Researcher: The target is 40S ribosomal protein S27A from Pentapetalae: MHKYDEALQEGMCCVVNGIFVKTSSGKTIALEVKCSDTIGNVKAMIQNKEGISPDEQVVIFNKMVPEDIDTLTYFYIKNESTLTLITKSKGDANICPDL

The starting antibody Fv, numbered sequentially along each chain, is: VH: QVQLQQPGTELVKPGASVKLSCKASGYDFTYSSMHWVKQRPGQGLEWIGHIYAYIGLTNYNEKFKRMATLTVDKSSSTAYMQLSSLTSEDSAVYYCARPPGSGTSGLHYWGQGTSVTVSS VL: EIQMTQTTSSLSASLGDRVTISCRASQDVHKRVNWYQQKPDGTVKLLIYYASNLQSGVPSRFSGSGSGTDYSLTISNLEQEDIATYFCQQFGPLSTTFGGGTKLEIK

Computed backbone of the complex, before any changes:
Amino acid sequence: MHKYDEALQEGMCCVVNGIFVKTSSGKTIALEVKCSDTIGNVKAMIQNKEGISPDEQVVIFNKMVPEDIDTLTYFYIKNESTLTLITKSKGDANICPDL
Amino acid sequence: QVQLQQPGTELVKPGASVKLSCKASGYDFTYSSMHWVKQRPGQGLEWIGHIYAYIGLTNYNEKFKRMATLTVDKSSSTAYMQLSSLTSEDSAVYYCARPPGSGTSGLHYWGQGTSVTVSS
Amino acid sequence: EIQMTQTTSSLSASLGDRVTISCRASQDVHKRVNWYQQKPDGTVKLLIYYASNLQSGVPSRFSGSGSGTDYSLTISNLEQEDIATYFCQQFGPLSTTFGGGTKLEIK
Repeated sequence: MHKYDEALQEGMCCVVNGIFVKTSSGKTIALEVKCSDTIGNVKAMIQNKEGISPDEQVVIFNKMVPEDIDTLTYFYIKNESTLTLITKSKGDANICPDL
Repeated sequence: QVQLQQPGTELVKPGASVKLSCKASGYDFTYSSMHWVKQRPGQGLEWIGHIYAYIGLTNYNEKFKRMATLTVDKSSSTAYMQLSSLTSEDSAVYYCARPPGSGTSGLHYWGQGTSVTVSS
Repeated sequence: EIQMTQTTSSLSASLGDRVTISCRASQDVHKRVNWYQQKPDGTVKLLIYYASNLQSGVPSRFSGSGSGTDYSLTISNLEQEDIATYFCQQFGPLSTTFGGGTKLEIK
């Protein structure tokens, strides 16, 4: 906890304590992350905790939709930031994956 | 297979508006983004903006923010761009394009483009 | 707004040549650069994404490289079908910018 405060004071180059993910059901998930983590890494962590496949996840931060390759620091996702998770609905998706 | 269908031509008078369509098929339109790109004859590609269909999130190139409006009709899987107060500088081909899905960044799928001609 | 500059607007080369097309960003873009080919008929094709990844279906004679502000597209063993205009693009969460393009002609 104190280590994270020091990182923030030293120019905010790293998200080390964690972030929160708020799901559509209202549940809040805490994730332990680091500066080099990507949105793809975050989706894998969510899969491990909630069983949701990464390709069914849409992660939103501050009205932006980052791509899997985006690092947390590129989006200024800081310690204790909250991300929003939208889970793709099978019944809502009007999806035709006929590929 | 992914397809983006655009009408071929639009003729418009100066000062008028036009609403361009891009009908998508072969993918999950609701959970994807759509980009719009302008190209004048003999000129380069200019990004106009994008829309993320599920949440209606739009971002615009500042150059086009006052004249372009992006919308979607999820029920028909159609993206729209309205261009207002057209001048001869707006005569161009307008493409819709999208990435293949989350996790990749490039605009892999392109419509054929709509050629807009603004003439008096 | 991030500017993408392709200083060479047109370029002539011979069949079989190795050609490099350059693109410079006005600030560090963290390898968020794509490359596109536009054929004379207007058809646009993604070649390279995220600086160096070859898009599926694109010939291996195309490659991309770069970091920071400097990026390049290389075409080895130039073929007739490579007559086109090549665009770089930076992409960000809020906006994207294309370079001005480099028209490639065969001598």

Modeller: Every structure and outcome here is a computed prediction, with no laboratory measurement behind it.

Researcher: Light-chain His30 in CDR-L1 rests against target Tyr74. Should p.His30Trp be considered a gain-of-binding variant?

Modeller: No, predicted binding is neutral, so the parent stays. The pose shifts, but tryptophan meets the same Tyr74, and its larger ring apparently adds little.

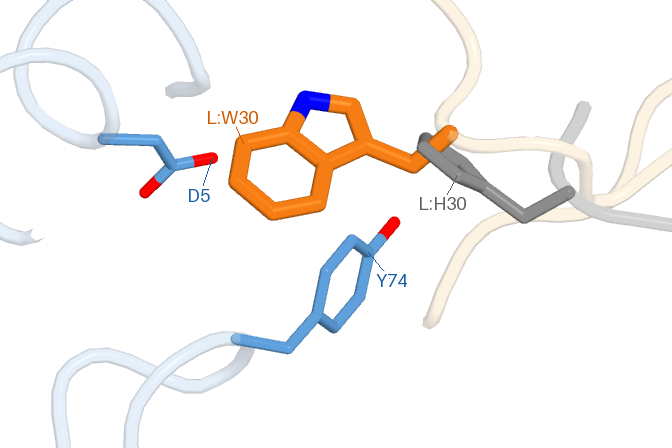
Light-chain p.His30Trp with target Asp5 and Tyr74, showing the old side chain in gray, the new in orange and target residues in blue. Throughout, dashed lines are the polar contacts of just the one model drawn; the text follows the consensus of the predictions, so the two can differ.

Researcher: Heavy-chain Leu57 in CDR-H2 lies against target Lys63. Does p.Leu57Val improve complementarity?

Modeller: No, modelled binding is essentially unchanged. The shorter valine only grazes Lys63, suggesting that leucine's contact contributes little.

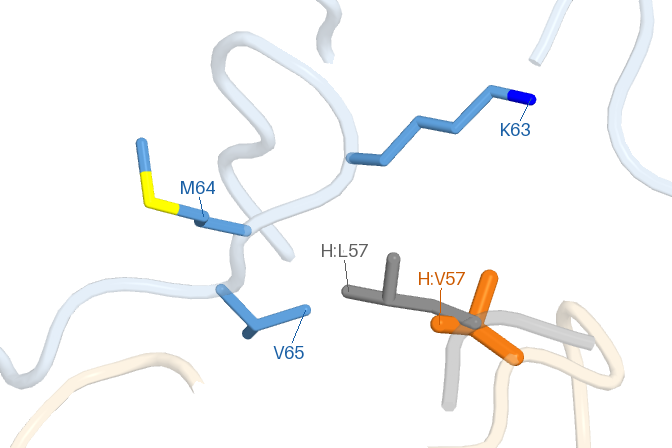
Heavy-chain p.Leu57Val with target Lys63, Met64 and Val65.

Researcher: Light-chain Arg32 forms a salt bridge with target Asp70 and contacts Tyr74, which light-chain Phe91 just brushes. What's the verdict on p.Arg32Lys with p.Phe91Glu?

Modeller: Neutral, with predicted binding about level. In a shifted pose, lysine keeps both of arginine's interactions. The new glutamate sits near target Glu67, yet the pair seems to tolerate that like charge.

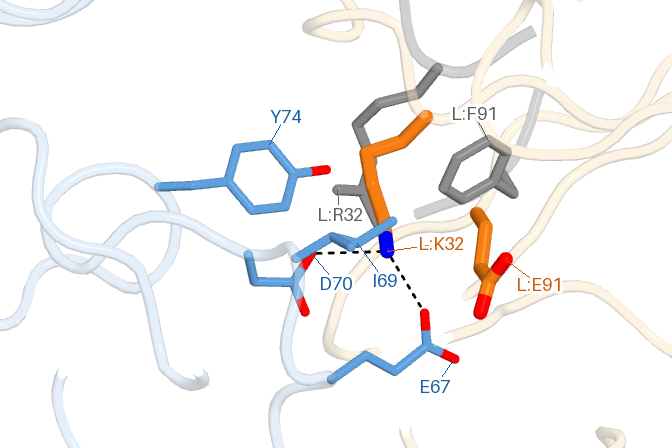
Light-chain p.Arg32Lys and p.Phe91Glu with target Glu67, Ile69, Asp70 and Tyr74.

Researcher: Heavy-chain Gly103 in CDR-H3 skims target Glu67, Asp68 and Ile69. Does p.Gly103Thr leave binding better or worse than the parent's?

Modeller: Neither; computed binding looks about equal. The pose moves and threonine only brushes Asp68, so the added side chain finds little to hold.

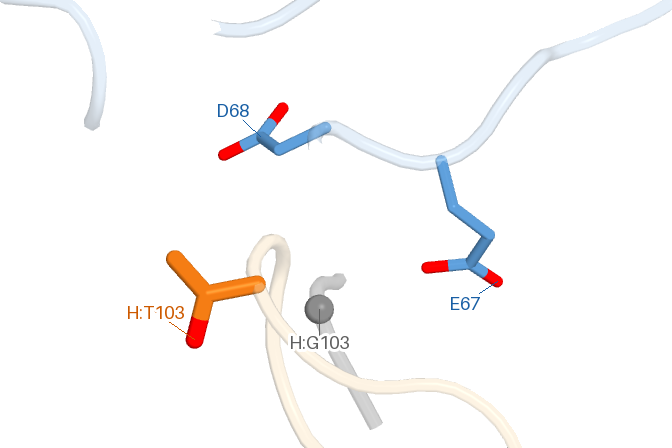
Heavy-chain p.Gly103Thr with target Glu67 and Asp68.

Researcher: Heavy-chain Ser102 lightly touches target Lys43 and Asp68, while light-chain Pro93 in CDR-L3 sits against Met64, Tyr74 and Phe75. How do p.Ser102Asp and p.Pro93Trp together change binding?

Modeller: They severely erode predicted binding and are dropped. No reliable pose emerges. Aspartate might repel Asp68, or the rigid tryptophan might fit poorly, but their effects cannot be separated.

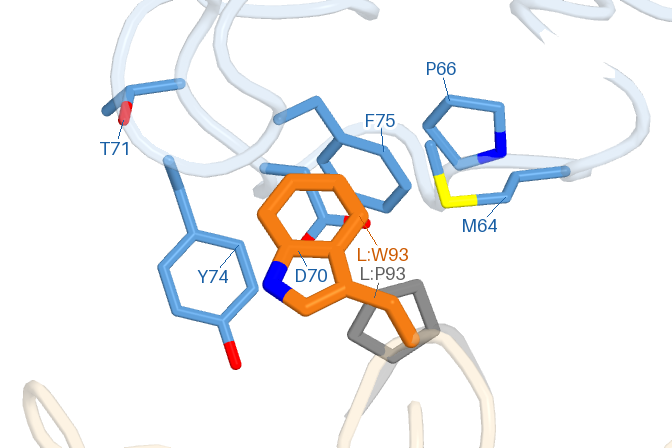
Light-chain p.Pro93Trp, overlaid on the parent's pose, with target Met64, Pro66, Asp70, Thr71, Tyr74 and Phe75.

Researcher: Heavy-chain Tyr31 in CDR-H1 contacts target Lys88 and hydrogen-bonds to the Ser89 backbone. Is p.Tyr31Leu a neutral change?

Modeller: Yes, it is predicted to be neutral. Leucine keeps Lys88 but loses the hydrogen bond, and light-chain Pro93 leaves Tyr74 as the pose shifts. Neither lost contact appears essential.

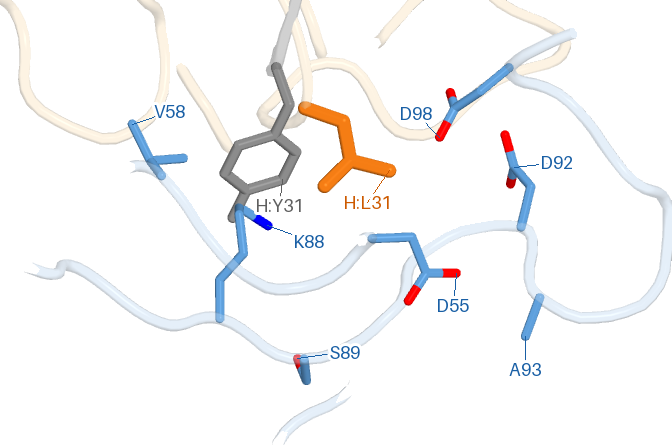
Heavy-chain p.Tyr31Leu with target residues including Lys88 and Ser89.

Researcher: In the parent, light-chain Pro93 touches target Met64, Tyr74 and Phe75. Should p.Pro93Arg count as a gain-of-binding variant?

Modeller: Yes, it gains predicted binding and becomes the parent. Arginine keeps those contacts, reaches Tyr76, and hydrogen-bonds to both Tyr76 and the Tyr74 backbone. Light-chain Arg32 also picks up Phe75. The likely advantage is a long side chain that lies along aromatic rings and ends in hydrogen-bond donors, which proline lacks.

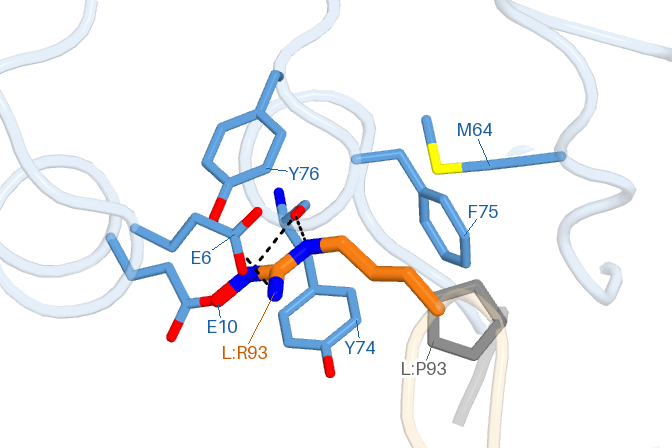
Light-chain p.Pro93Arg with target residues including Met64, Tyr74, Phe75 and Tyr76.

Researcher: Heavy-chain Phe29 has no stable target contact, while light-chain Arg32 pairs with target Asp70 and touches Tyr74 and Phe75. Do p.Phe29Ile and p.Arg32Met improve complementarity?

Modeller: No, modelled binding worsens sharply, leaving no dependable pose, and the parent stands. Uncharged methionine cannot form the salt bridge that lysine preserved, which is a plausible cause. However, replacing Phe29 could also disturb CDR-H1.

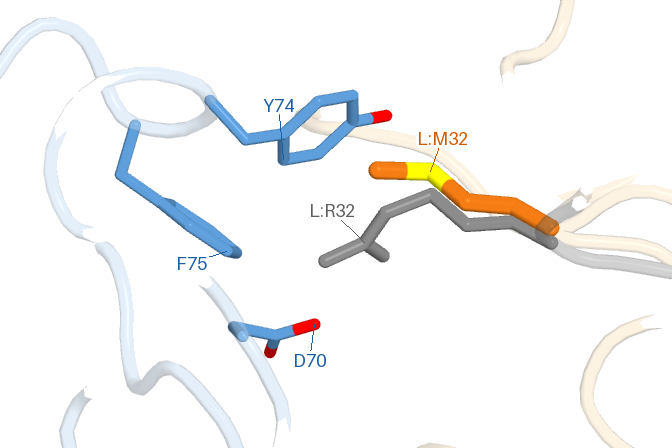
Light-chain p.Arg32Met, overlaid on the parent's pose, with target Asp70, Tyr74 and Phe75.

Researcher: Heavy-chain Asp28 in CDR-H1 makes no consistent target contact. What's the verdict on p.Asp28Thr?

Modeller: Neutral, with little change in expected binding. The pose shifts and threonine grazes target Ala93, probably too lightly to matter.

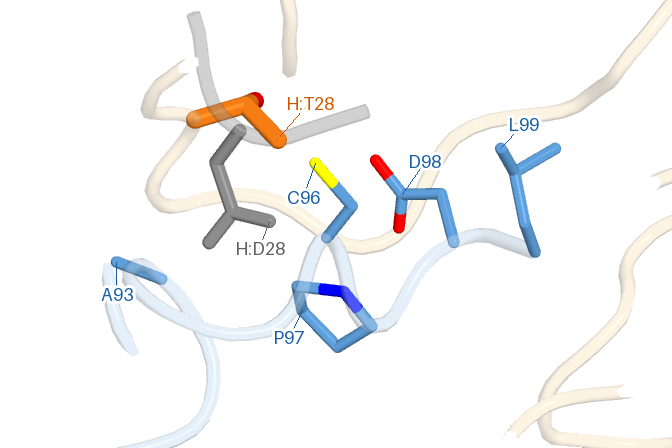
Heavy-chain p.Asp28Thr with target Ala93, Cys96, Pro97, Asp98 and Leu99.

Researcher: Heavy-chain Tyr54 in CDR-H2 rests on target Ile86. Is binding better or worse with p.Tyr54Phe?

Modeller: Better, by prediction, and this becomes the parent. Phenylalanine contacts Val58, Ile60 and Ile86, a hydrophobic patch on the target's strands. Without a hydroxyl to bury, the ring probably settles there more easily. As the pose adjusts, heavy-chain Ser105 gains target Glu67, heavy-chain Ile55 loosens from Ile60, and light-chain Arg32 loses Phe75.

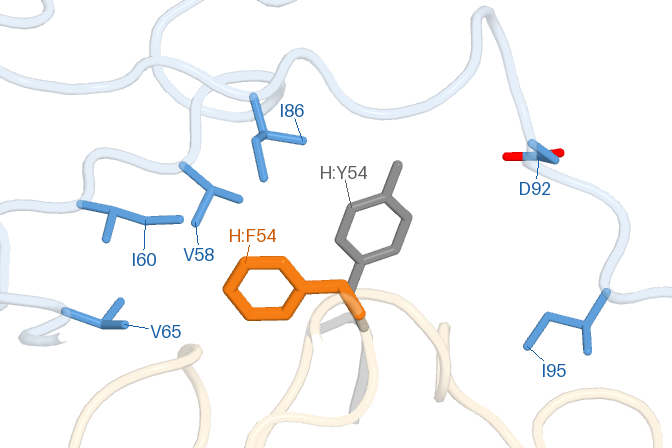
Heavy-chain p.Tyr54Phe with target residues including Val58, Ile60 and Ile86.

Researcher: Heavy-chain Asp28 still has no steady partner. How does p.Asp28Thr change binding in this parent?

Modeller: It erodes predicted binding and is set aside. Threonine and heavy-chain Tyr31 both reach target Asp92, but the pose shifts and heavy-chain Ser105 loses Glu67. These contacts don't clearly explain the decline. A mutation that is neutral in one parent can evidently be costly in another.

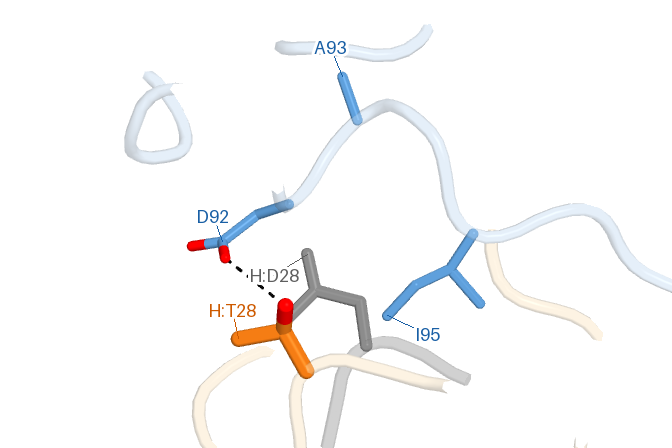
Heavy-chain p.Asp28Thr with target Asp92, Ala93 and Ile95.

Researcher: Light-chain Arg93 contacts target Met64, Tyr74, Phe75 and Tyr76, hydrogen-bonding to both tyrosines. Is the reversion p.Arg93Pro neutral?

Modeller: No, it is predicted to be detrimental, so arginine stays. Proline keeps Met64, Tyr74 and Phe75 but gives up Tyr76 and both hydrogen bonds, supporting the idea that arginine's reach and polar tip matter.

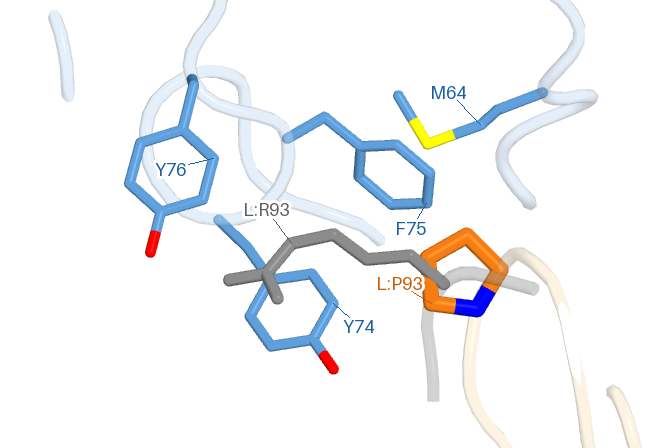
Light-chain p.Arg93Pro with target Met64, Tyr74, Phe75 and Tyr76.

Researcher: In heavy-chain CDR-H2, Ile55 brushes target Ile60 and Ile86, and Asn59 has no lasting contact. Do p.Ile55Leu and p.Asn59Tyr make a gain-of-binding variant?

Modeller: No, computed binding is neutral, and neither is kept. Leucine settles against Ile60 and Ile95, and tyrosine hydrogen-bonds to the Lys63 backbone. Why these additions bring no benefit is unclear.

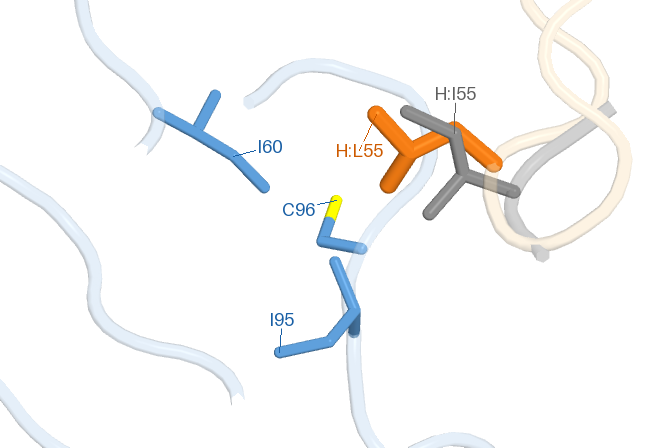
Heavy-chain p.Ile55Leu, with the parent overlaid on the new pose, beside target Ile60, Ile95 and Cys96.

Researcher: Light-chain Arg93 holds target Met64 and Tyr74 through Tyr76, and light-chain Leu94 also touches Met64. Do p.Arg93Lys and p.Leu94Ser improve complementarity?

Modeller: No, predicted binding worsens, and the parent remains. In a shifted pose, lysine keeps the packing and the Tyr74 backbone bond but loses the hydrogen bond to Tyr76. The small, polar serine lets go of Met64. Either loss could be responsible.

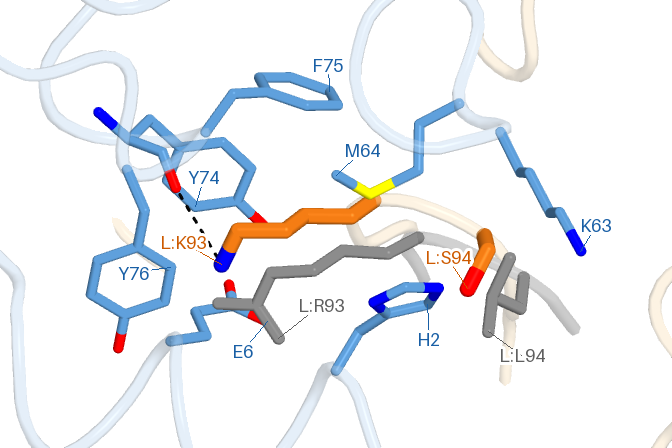
Light-chain p.Arg93Lys and p.Leu94Ser with target residues including Met64, Tyr74, Phe75 and Tyr76.

Researcher: Light-chain His30 touches target Tyr74, while its neighbour Lys31 has no regular partner. What's the verdict on p.His30Leu with p.Lys31Tyr?

Modeller: Neutral; modelled binding hardly moves. Leucine keeps Tyr74, the new tyrosine finds no partner, and heavy-chain Ser105 loses Glu67 as the pose shifts. Position 30 seems to accept quite different side chains.

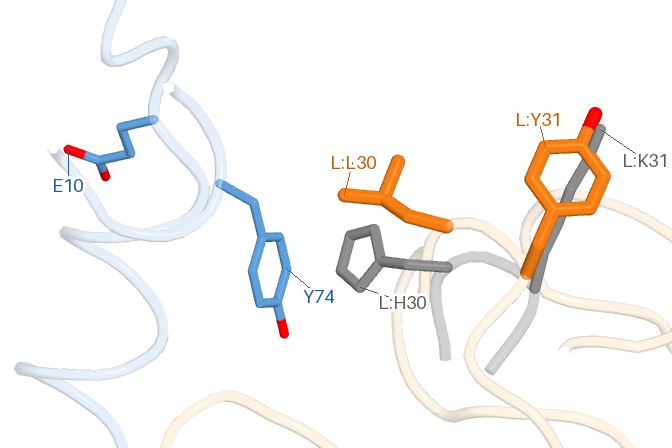
Light-chain p.His30Leu and p.Lys31Tyr with target Glu10 and Tyr74.

Researcher: Heavy-chain Leu57 contacts target Lys63, and heavy-chain Thr104 makes a backbone hydrogen bond to Glu67. Is binding better or worse with p.Leu57Trp and p.Thr104Asn?

Modeller: It is predicted to be better, and both enter the parent. Tryptophan spans Ile60, Lys63 and Val65, whereas asparagine has no stable contact and heavy-chain Ser105 also loses Glu67. The broad ring may cover hydrophobic surface beyond the reach of leucine or valine, although neither mutation is assessed alone.

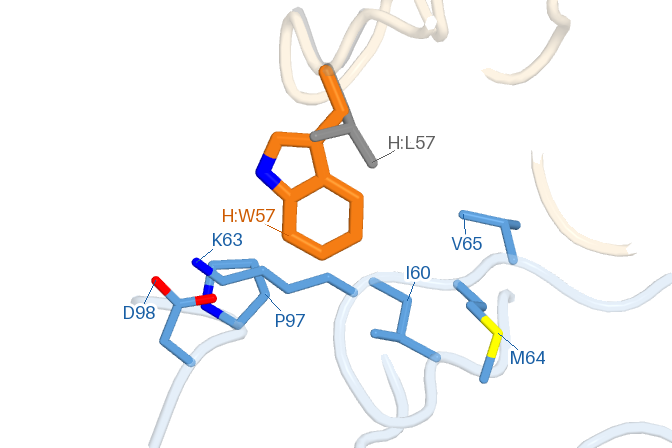
Heavy-chain p.Leu57Trp, with the parent overlaid on the new pose, beside target residues including Ile60, Lys63 and Val65.

Researcher: Light-chain Lys31 has no steady target contact. How does p.Lys31Tyr alone change binding?

Modeller: It leaves predicted binding about as is and isn't adopted. Tyrosine also fails to engage, so this position probably lies outside the working interface.

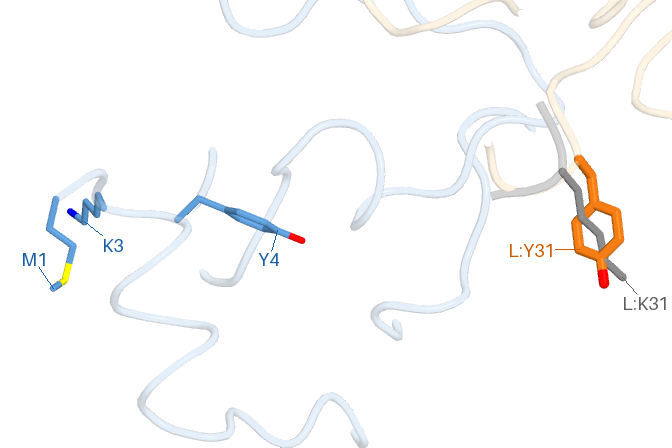
Light-chain p.Lys31Tyr with target Met1, Lys3 and Tyr4.

Researcher: Light-chain Tyr50 in CDR-L2 lies against target Ile69. Is p.Tyr50Glu a neutral change?

Modeller: No, it is computed to be detrimental, and tyrosine stays. Glutamate still touches Ile69, but a carboxylate is probably a poorer partner for that hydrophobic side chain, especially with acidic Asp70 next door.

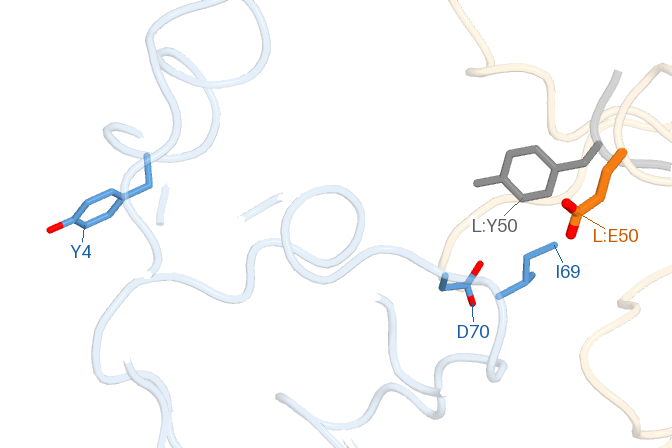
Light-chain p.Tyr50Glu with target Tyr4, Ile69 and Asp70.

Researcher: Which design is best overall?

Modeller: The one carrying light-chain p.Pro93Arg and heavy-chain p.Tyr54Phe, p.Leu57Trp and p.Thr104Asn. Its predicted binding is far better than the start's, though confidence in the interface is moderate. Its sequence is: VH: QVQLQQPGTELVKPGASVKLSCKASGYDFTYSSMHWVKQRPGQGLEWIGHIYAFIGWTNYNEKFKRMATLTVDKSSSTAYMQLSSLTSEDSAVYYCARPPGSGNSGLHYWGQGTSVTVSS VL: EIQMTQTTSSLSASLGDRVTISCRASQDVHKRVNWYQQKPDGTVKLLIYYASNLQSGVPSRFSGSGSGTDYSLTISNLEQEDIATYFCQQFGRLSTTFGGGTKLEIK

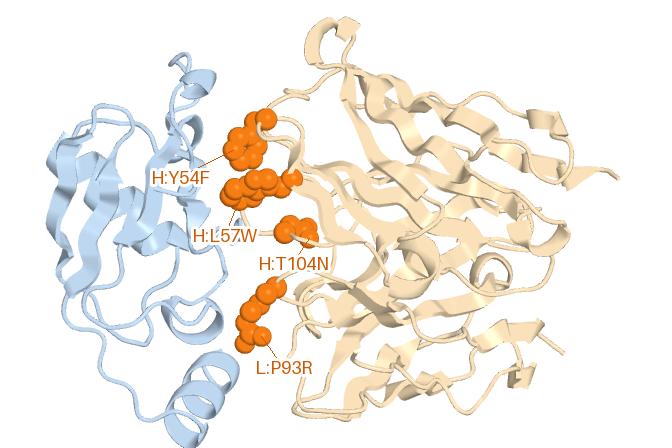
The final complex, with the target pale blue, the binder pale orange and side chains that differ from the start as orange spheres.

Researcher: What does this target want from a binder?

Modeller: The predictions favour two main areas of contact. Target Val58, Ile60, Val65 and Ile86 suit aromatic side chains from CDR-H2: phenylalanine over tyrosine at heavy-chain 54, Tyr52 against Val65, and probably tryptophan at 57. Target Met64 and Tyr74 through Tyr76 suit arginine at light-chain 93, which supplies both packing and hydrogen bonds, with hydrophobic Leu94 alongside.

Nearby, they favour a positive charge at light-chain 32 facing target Asp70, and tyrosine at light-chain 50 against Ile69. Light-chain 30 and 31 and heavy-chain 31 appear tolerant.

They argue against proline at light-chain 93, glutamate at light-chain 50, and threonine at heavy-chain 28 once Phe54 is present. The steepest predicted losses come from paired mutations, so the warnings are less certain for removing the charge at light-chain 32, placing tryptophan at light-chain 93, or putting aspartate at heavy-chain 102 near target Asp68.